The starting design was a nanobody modelled against the phosphatase-like domain of a beta-lactamase hydrolase-like protein from Burkholderiaceae, with its CDR2 and CDR3 loops lying over a strand and a neighbouring helix.

Starting nanobody: EVQLVESGGGLVQAGGSLRLSCVASGITVETAFLAWYRQPPGNERDWVATIYQGFTVYADSVKGRFTVSRDNAKNTLYLQMNSLEPEDTATYYCWDFYGAIWGQGTLVTVSS

Target: MTASIPGFQRVGHDVAIGGQPSSDHLAQLKQEGFLSIVNLRPTFEQAGFDEQAEAIRGGLNYFHIPIVDADSLTPGAVNVLDGILADPVNLPVVVHCGSGNRVGALFALRAAWLKGADLHEALRIGRDHGLTRLEDDVRRILST

Predicted complex (target, then binder):
Amino acid sequence: MTASIPGFQRVGHDVAIGGQPSSDHLAQLKQEGFLSIVNLRPTFEQAGFDEQAEAIRGGLNYFHIPIVDADSLTPGAVNVLDGILADPVNLPVVVHCGSGNRVGALFALRAAWLKGADLHEALRIGRDHGLTRLEDDVRRILST
Amino acid sequence: EVQLVESGGGLVQAGGSLRLSCVASGITVETAFLAWYRQPPGNERDWVATIYQGFTVYADSVKGRFTVSRDNAKNTLYLQMNSLEPEDTATYYCWDFYGAIWGQGTLVTVSS
Repeated sequence: MTASIPGFQRVGHDVAIGGQPSSDHLAQLKQEGFLSIVNLRPTFEQAGFDEQAEAIRGGLNYFHIPIVDADSLTPGAVNVLDGILADPVNLPVVVHCGSGNRVGALFALRAAWLKGADLHEALRIGRDHGLTRLEDDVRRILST
Repeated sequence: EVQLVESGGGLVQAGGSLRLSCVASGITVETAFLAWYRQPPGNERDWVATIYQGFTVYADSVKGRFTVSRDNAKNTLYLQMNSLEPEDTATYYCWDFYGAIWGQGTLVTVSS
């Protein structure tokens, strides 16, 4: 079982996804065996505390890939996420935004652009990682 | 206030090399989330490379030929372009992901 982070779910052995952790959650994640956290929320979506400072204090590696909307769903962002996931020193990792939706969008694009998934498989992977409201945007990006 | 100023573009023959610079102010290049993009004539901007912390990632079309680096003392991002091809002809931009800021661009023309 995972921390009580809203929308939290483990997807395989190395990745968990979800919404915004509290400062208490960040302190607990290391004890539960997580090594890293990836924050997808832009700075203006402030969680009410300094997430970078709290993650580092909790012993986690901290990464920040701000995703504002569909225009932020870029190859650069996807490739940075893929690089984080490829390095065992970062795993297991929590990837989060406000609700998990942006997490799912990035994983869908990673599947299609970097892992050879077709549209149907990419969207399935996206949904497995929290994709909801951005699904139509992901379809549009992958159809062009 | 963030500003990014690209330079180093020019005319170069196929097979040649060129190094582009992006001088930053208002951010610290060492800790920034930066990318190179390029816009071929009459086309959309294409991602080229990204540097963030210890990660440097490249588009497939430039892997092995282009290298991103930075000089923290000069607060400058570099793009070293080797084995240039006519298809590399474009205006090259640096991009600050956090500030959503583009530079003004520098033109690279690769002649055959």

All structures and binding outcomes here were computed, not measured. Numbering runs sequentially along each chain, without an antibody scheme.

On the target's strand, the binder's Gln53 hydrogen-bonded to the backbone of Tyr62, and its Tyr52 and Tyr98 to that of His64. The binder's Phe33, Tyr52 and Phe55 covered a hydrophobic patch spanning the target's Phe63, Ile65, Val80 and Ile84. Framework Trp47 met the target's helix at Pro75, Gly76 and Asn79, with Val57 alongside, while the binder's Phe97 and Tyr98 rested against the target's Pro66.

The first design, Phe97Tyr + Tyr98Thr, seemed to hurt predicted binding badly. It could not be placed reliably on the target. Threonine probably could not replace the ring lying against the target's His64 and Pro66, though the hydroxyl added at 97 may also have contributed.

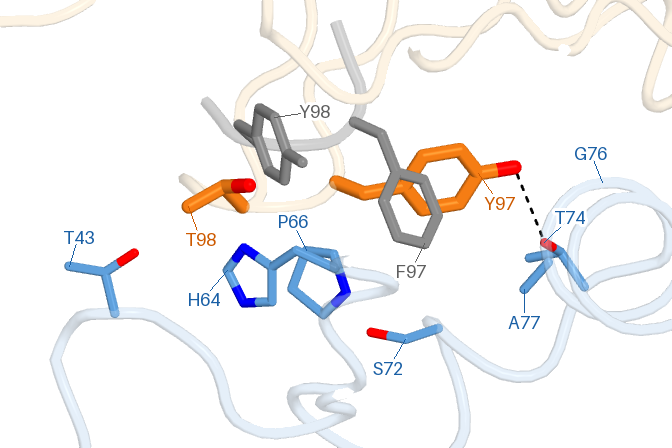
Phe97Tyr + Tyr98Thr near the target's His64, Pro66 and Ala77, with old side chains in gray, new ones in orange and target residues in blue. Only one of the repeated predictions is pictured each time, with dashes for its possible hydrogen bonds; some don't hold up in repeat predictions, and the text doesn't count them.

Ala100Pro weakened the predicted interaction and left the binding position uncertain. Ala100 had no consistent target contact, so any explanation would be indirect, such as proline constraining CDR3.

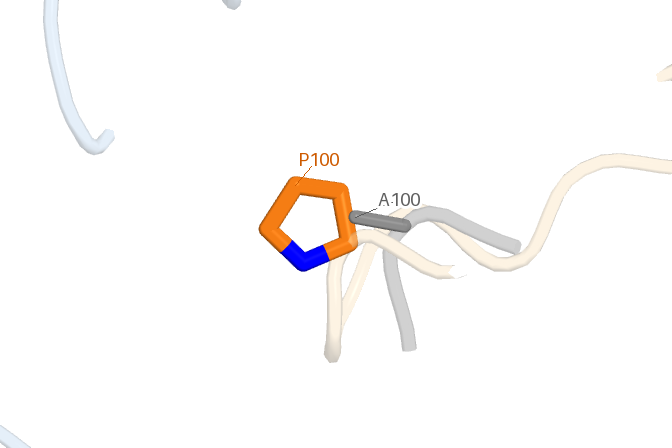
Ala100Pro, with no target residue close enough to draw.

Owing to Thr50Trp + Val57Lys, the modelled complex weakened greatly. No dependable arrangement emerged. Thr50 had only grazed the target's Gly76 and Val80, perhaps in a space too tight for tryptophan, and lysine brought length and charge where valine had met Asn79.

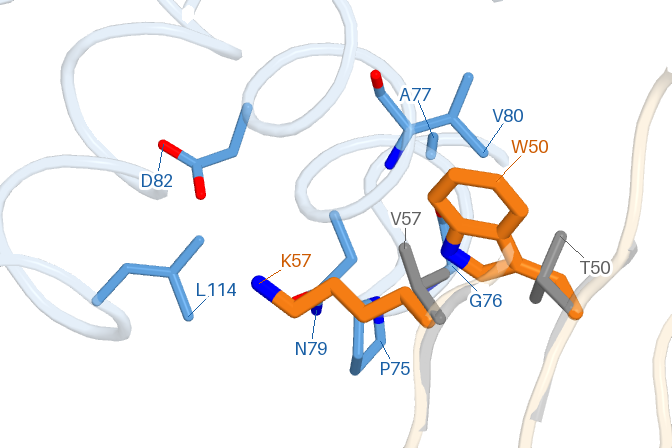
Thr50Trp + Val57Lys overlaid on the earlier pose, near the target's Gly76, Asn79 and Val80.

Tyr52Ser, placed in the running best, shifted predicted binding very unfavorably. Tyrosine had combined contact with the target's Phe63 and Val80 with a hydrogen bond to the His64 backbone. Serine, presumably too short for either role, gave no settled complex.

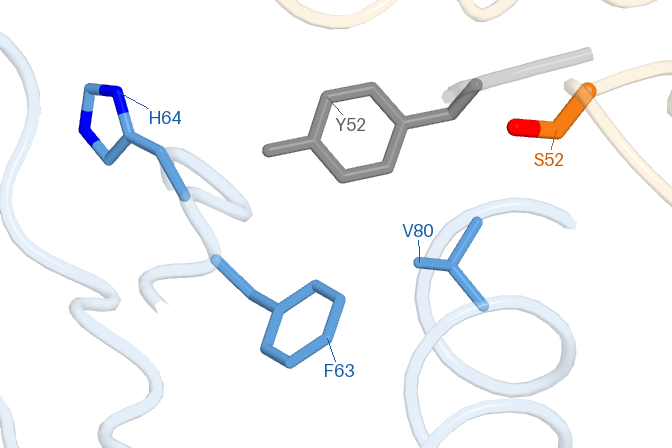
Tyr52Ser beside the target's Phe63, His64 and Val80.

Introducing Tyr52Ile + Phe55Arg gave much looser predicted binding. The binder's placement was again doubtful. Isoleucine has no side-chain hydrogen-bonding group, and arginine put a charge where phenylalanine had covered the target's Phe63, Gly83 and Ile84; either could have been responsible.

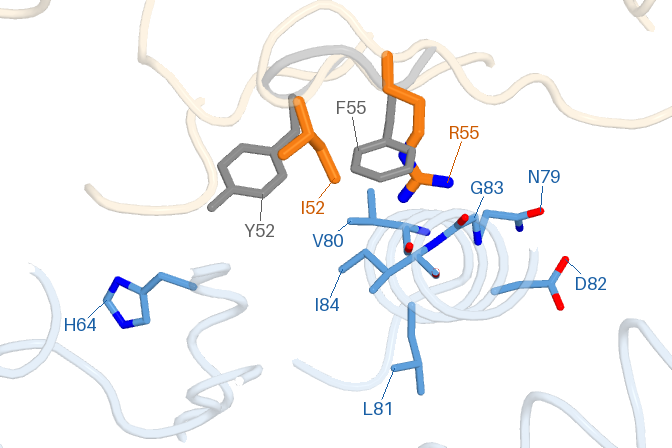
Tyr52Ile + Phe55Arg overlaid on the earlier pose, near the target's His64, Val80, Gly83 and Ile84.

With Phe33Gln + Val57Asp, the binder was expected to bind far less tightly. It found no reliable position. Both substitutions made nonpolar contacts polar, one against the target's Ile65 and Val80 and the other against Asn79, and burying such groups is generally costly.

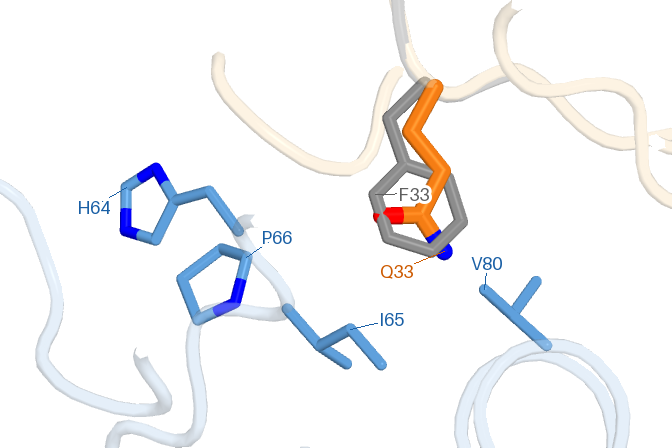
Phe33Gln overlaid on the earlier pose, near the target's Ile65, Pro66 and Val80.

Gln53Val appeared to do great harm to predicted binding. Glutamine had leaned on the target's Phe63 and hydrogen-bonded to the Tyr62 backbone. Valine, shorter and lacking an amide, yielded no trustworthy model of the complex.

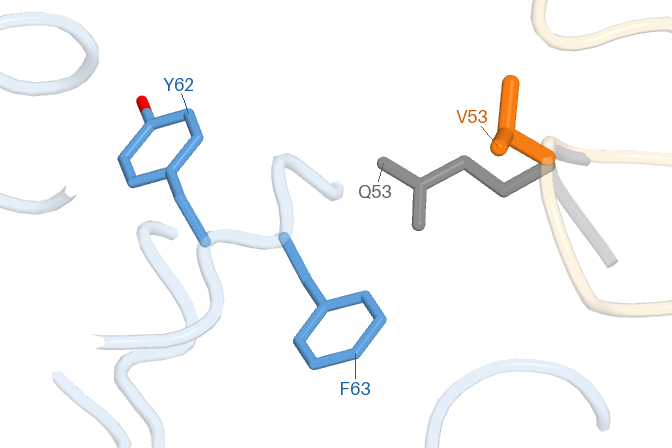
Gln53Val overlaid on the earlier pose, beside the target's Tyr62 and Phe63.

Gln53Ile sharply weakened the predicted interaction. Its placement was likewise unresolved, so extra nonpolar bulk was no remedy. Together, the two variants suggested a need for glutamine's hydrogen bonding, or an intolerance of branching near the backbone.

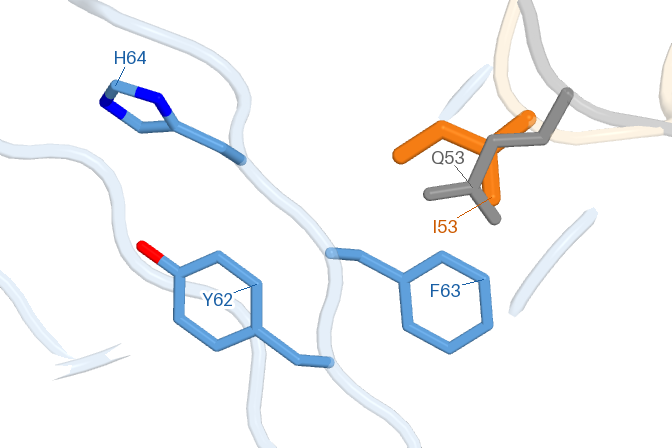
Gln53Ile overlaid on the earlier pose, beside the target's Tyr62, Phe63 and His64.

Through Phe55Ile + Tyr98Phe, the modelled complex strengthened, and this design became the running best. Isoleucine retained the contacts with the target's Phe63, Gly83 and Ile84. Phe98 stayed against His64 and Pro66 without the former hydrogen bond, while the binder's Phe97 lost its Pro66 contact. That hydrogen bond was evidently dispensable here, but the contacts did not explain the gain or show which substitution supplied it.

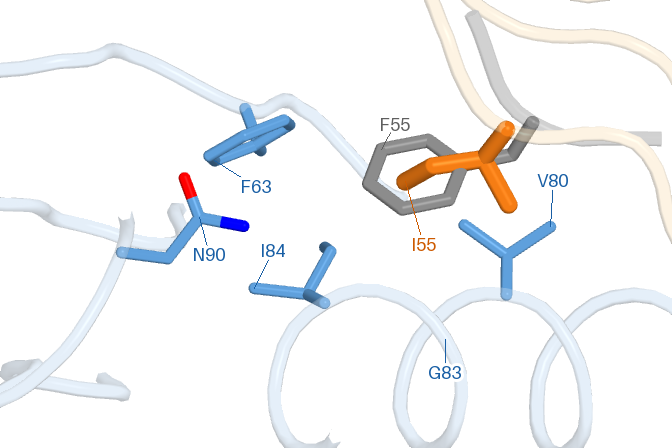
Phe55Ile against the target's Phe63, Gly83 and Ile84.

Tyr52Val + Val57Asp, added to the new running best, moved predicted binding far in the unfavorable direction. The complex became ill-defined. Valine probably could not reproduce tyrosine's contacts with the target's Phe63 and His64, as with the earlier replacements at 52, although aspartate facing Asn79 may have shared the blame.

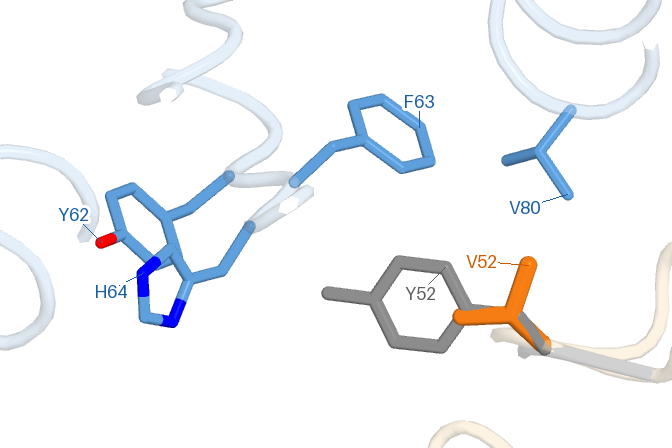
Tyr52Val overlaid on the earlier pose, near the target's Phe63, His64 and Val80.

On introducing Phe33Leu + Gly99Asn, the prediction was for tighter binding, and both were carried forward. Leucine kept the target's Ile65 and Val80 but gave up Pro66, which Phe33 had also reached in the running best. Neither residue at 99 contacted the target consistently. Leucine may have fitted the patch more neatly, or asparagine may have steadied CDR3.

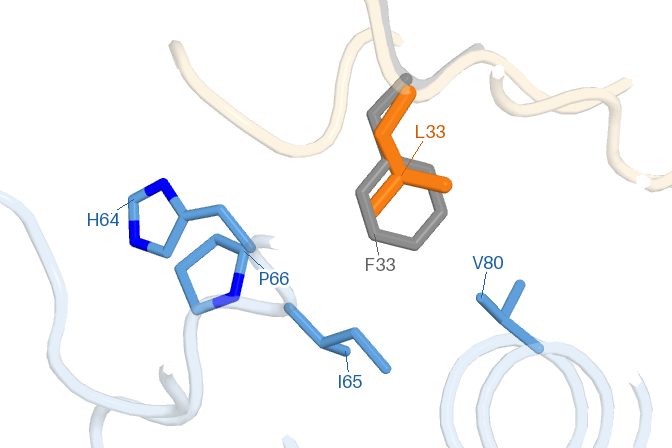
Phe33Leu near the target's Ile65, Pro66 and Val80.

With Ala100Pro in this background, the binder was expected to bind more tightly, and the proline was retained. It made no lasting target contact, and the binder's Tyr52 ceased to rest against the target's His64, so contacts offered no explanation. The reversal from the earlier attempt suggested that proline's effect depended on the intervening substitutions, possibly the adjacent Phe98 and Asn99.

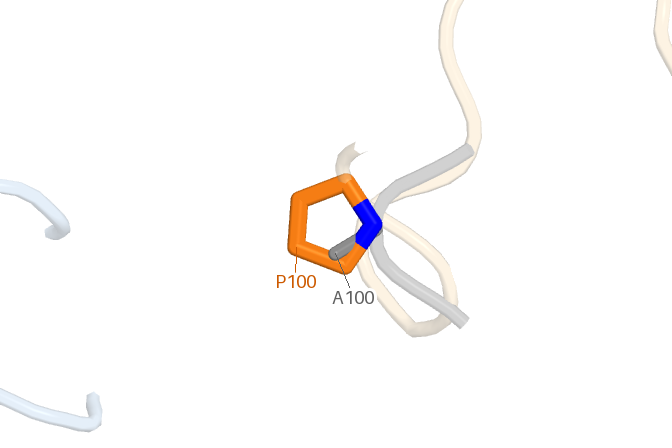
Ala100Pro, with no target residue within drawing range.

Ile55Leu + Phe97Asp seemed to hurt predicted binding. Leucine kept the target's Gly83 but exchanged Ile84 for Val80, with which the binder's Leu33 lost contact. Phe97 had by now spanned the target's Pro66, Gly76 and Ala77, whereas aspartate only brushed Pro66. Losing that nonpolar cover was a plausible cause, though the shift at 55 could also have mattered.

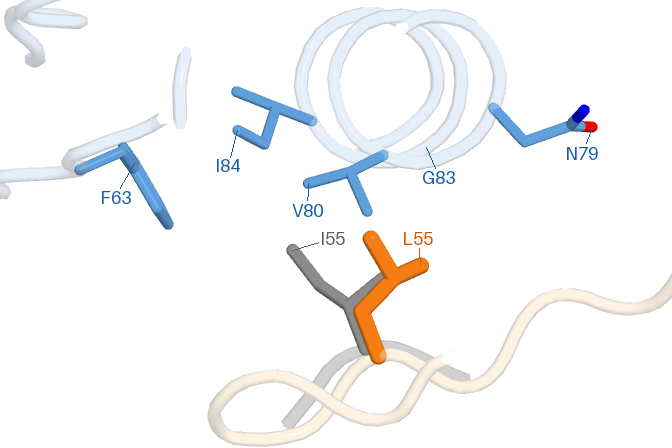
Ile55Leu near the target's Val80, Gly83 and Ile84.

Phe97Pro + Phe98Leu greatly weakened the predicted interaction. Proline merely skimmed the target's Pro66 and Val68, and leucine kept Pro66 but traded His64 for Pro42. The binder's Tyr52 regained contact with His64, yet its Leu33, Gln53 and Ile55 lost contact with Val80, Phe63 and Gly83, respectively. Removing both rings apparently unsettled the interface well beyond CDR3.

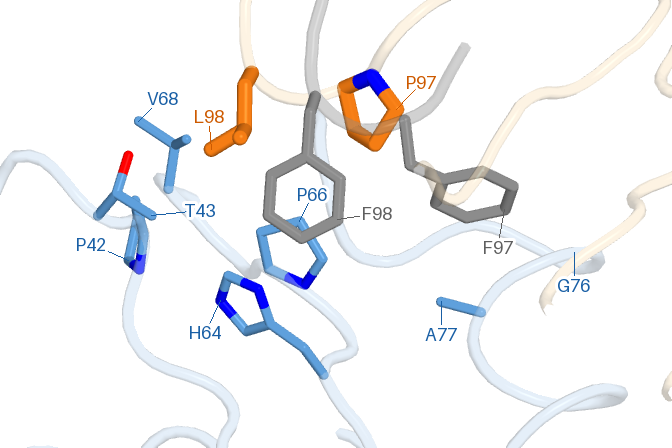
Phe97Pro + Phe98Leu near the target's Pro42, His64, Pro66 and Val68.

Owing to Thr50Ser + Gly54Thr, the modelled complex strengthened, and the pair entered the running best. Thr50 had come to sit against the target's Val80, while serine only lightly touched Gly76 and Val80. Position 54 had no persistent contact before or after. Relief of crowding or a change in CDR2 shape was conceivable, but the contacts left the gain unexplained.

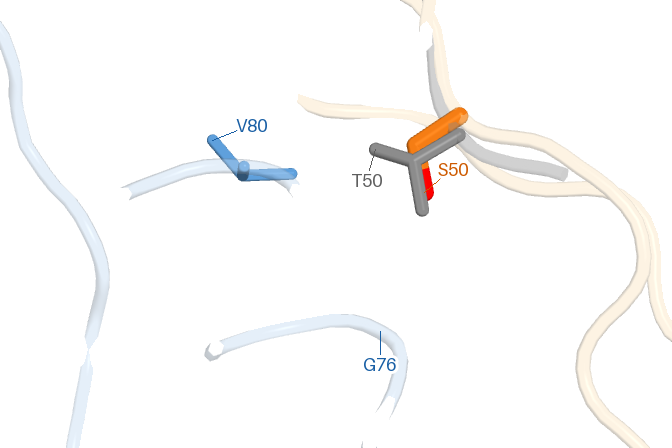
Thr50Ser beside the target's Gly76 and Val80.

Leu33Ile + Phe97Ser, placed in the running best, shifted predicted binding strongly for the worse. No reliable complex remained. Serine was probably too small and polar to cover the target's Pro66, Gly76 and Ala77, and isoleucine's branching may have suited Ile65 and Val80 less well than leucine's.

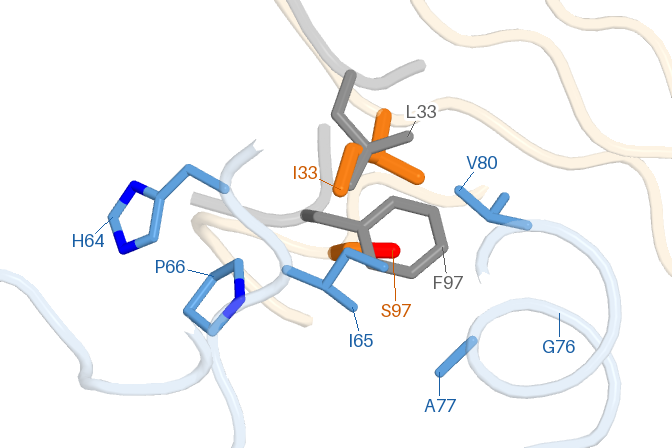
Leu33Ile + Phe97Ser near the target's Ile65, Pro66, Ala77 and Val80.

The best design overall carried Phe33Leu + Thr50Ser + Gly54Thr + Phe55Ile + Tyr98Phe + Gly99Asn + Ala100Pro. It was predicted to bind far better than the start, with a confidently modelled interface.

Final nanobody: EVQLVESGGGLVQAGGSLRLSCVASGITVETALLAWYRQPPGNERDWVASIYQTITVYADSVKGRFTVSRDNAKNTLYLQMNSLEPEDTATYYCWDFFNPIWGQGTLVTVSS

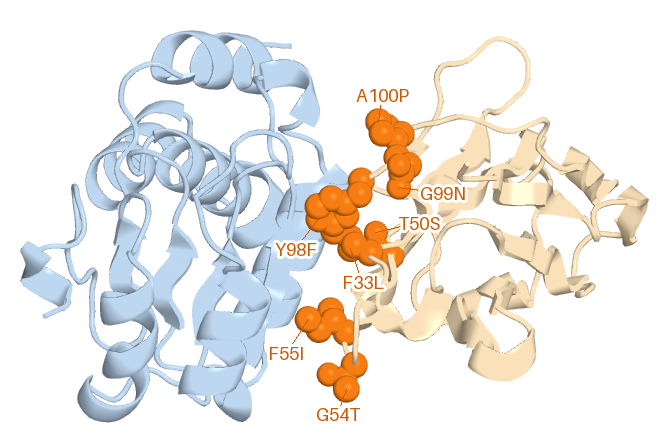
The final complex, with the target in pale blue, the binder in pale orange and side chains differing from the start as orange spheres.

Against this target, the predictions favored hydrogen bonds to the strand backbone surrounded by nonpolar cover. The binder's Tyr52 and Gln53 supplied those bonds, to His64 and Tyr62, while both lay against Phe63. Medium-sized hydrophobic residues suited the adjoining patch: leucine at binder position 33 for Ile65 and Val80, and isoleucine at 55 for Phe63, Gly83 and Ile84. Phenylalanines at 97 and 98 were favored around the target's Pro66, and Val57 and the never-varied Trp47 covered the helix near Asn79. A small residue at 50 accompanied improvement, as did Thr54 and Asn99 away from the contacts, though none was tested alone, and Pro100 helped only in the later background. The predictions argued most clearly against shortening Tyr52 or making Gln53 aliphatic and, from paired substitutions, against bulk at 50, polar or charged residues at 33, 55, 57 or 97, and loss of either CDR3 phenyl ring.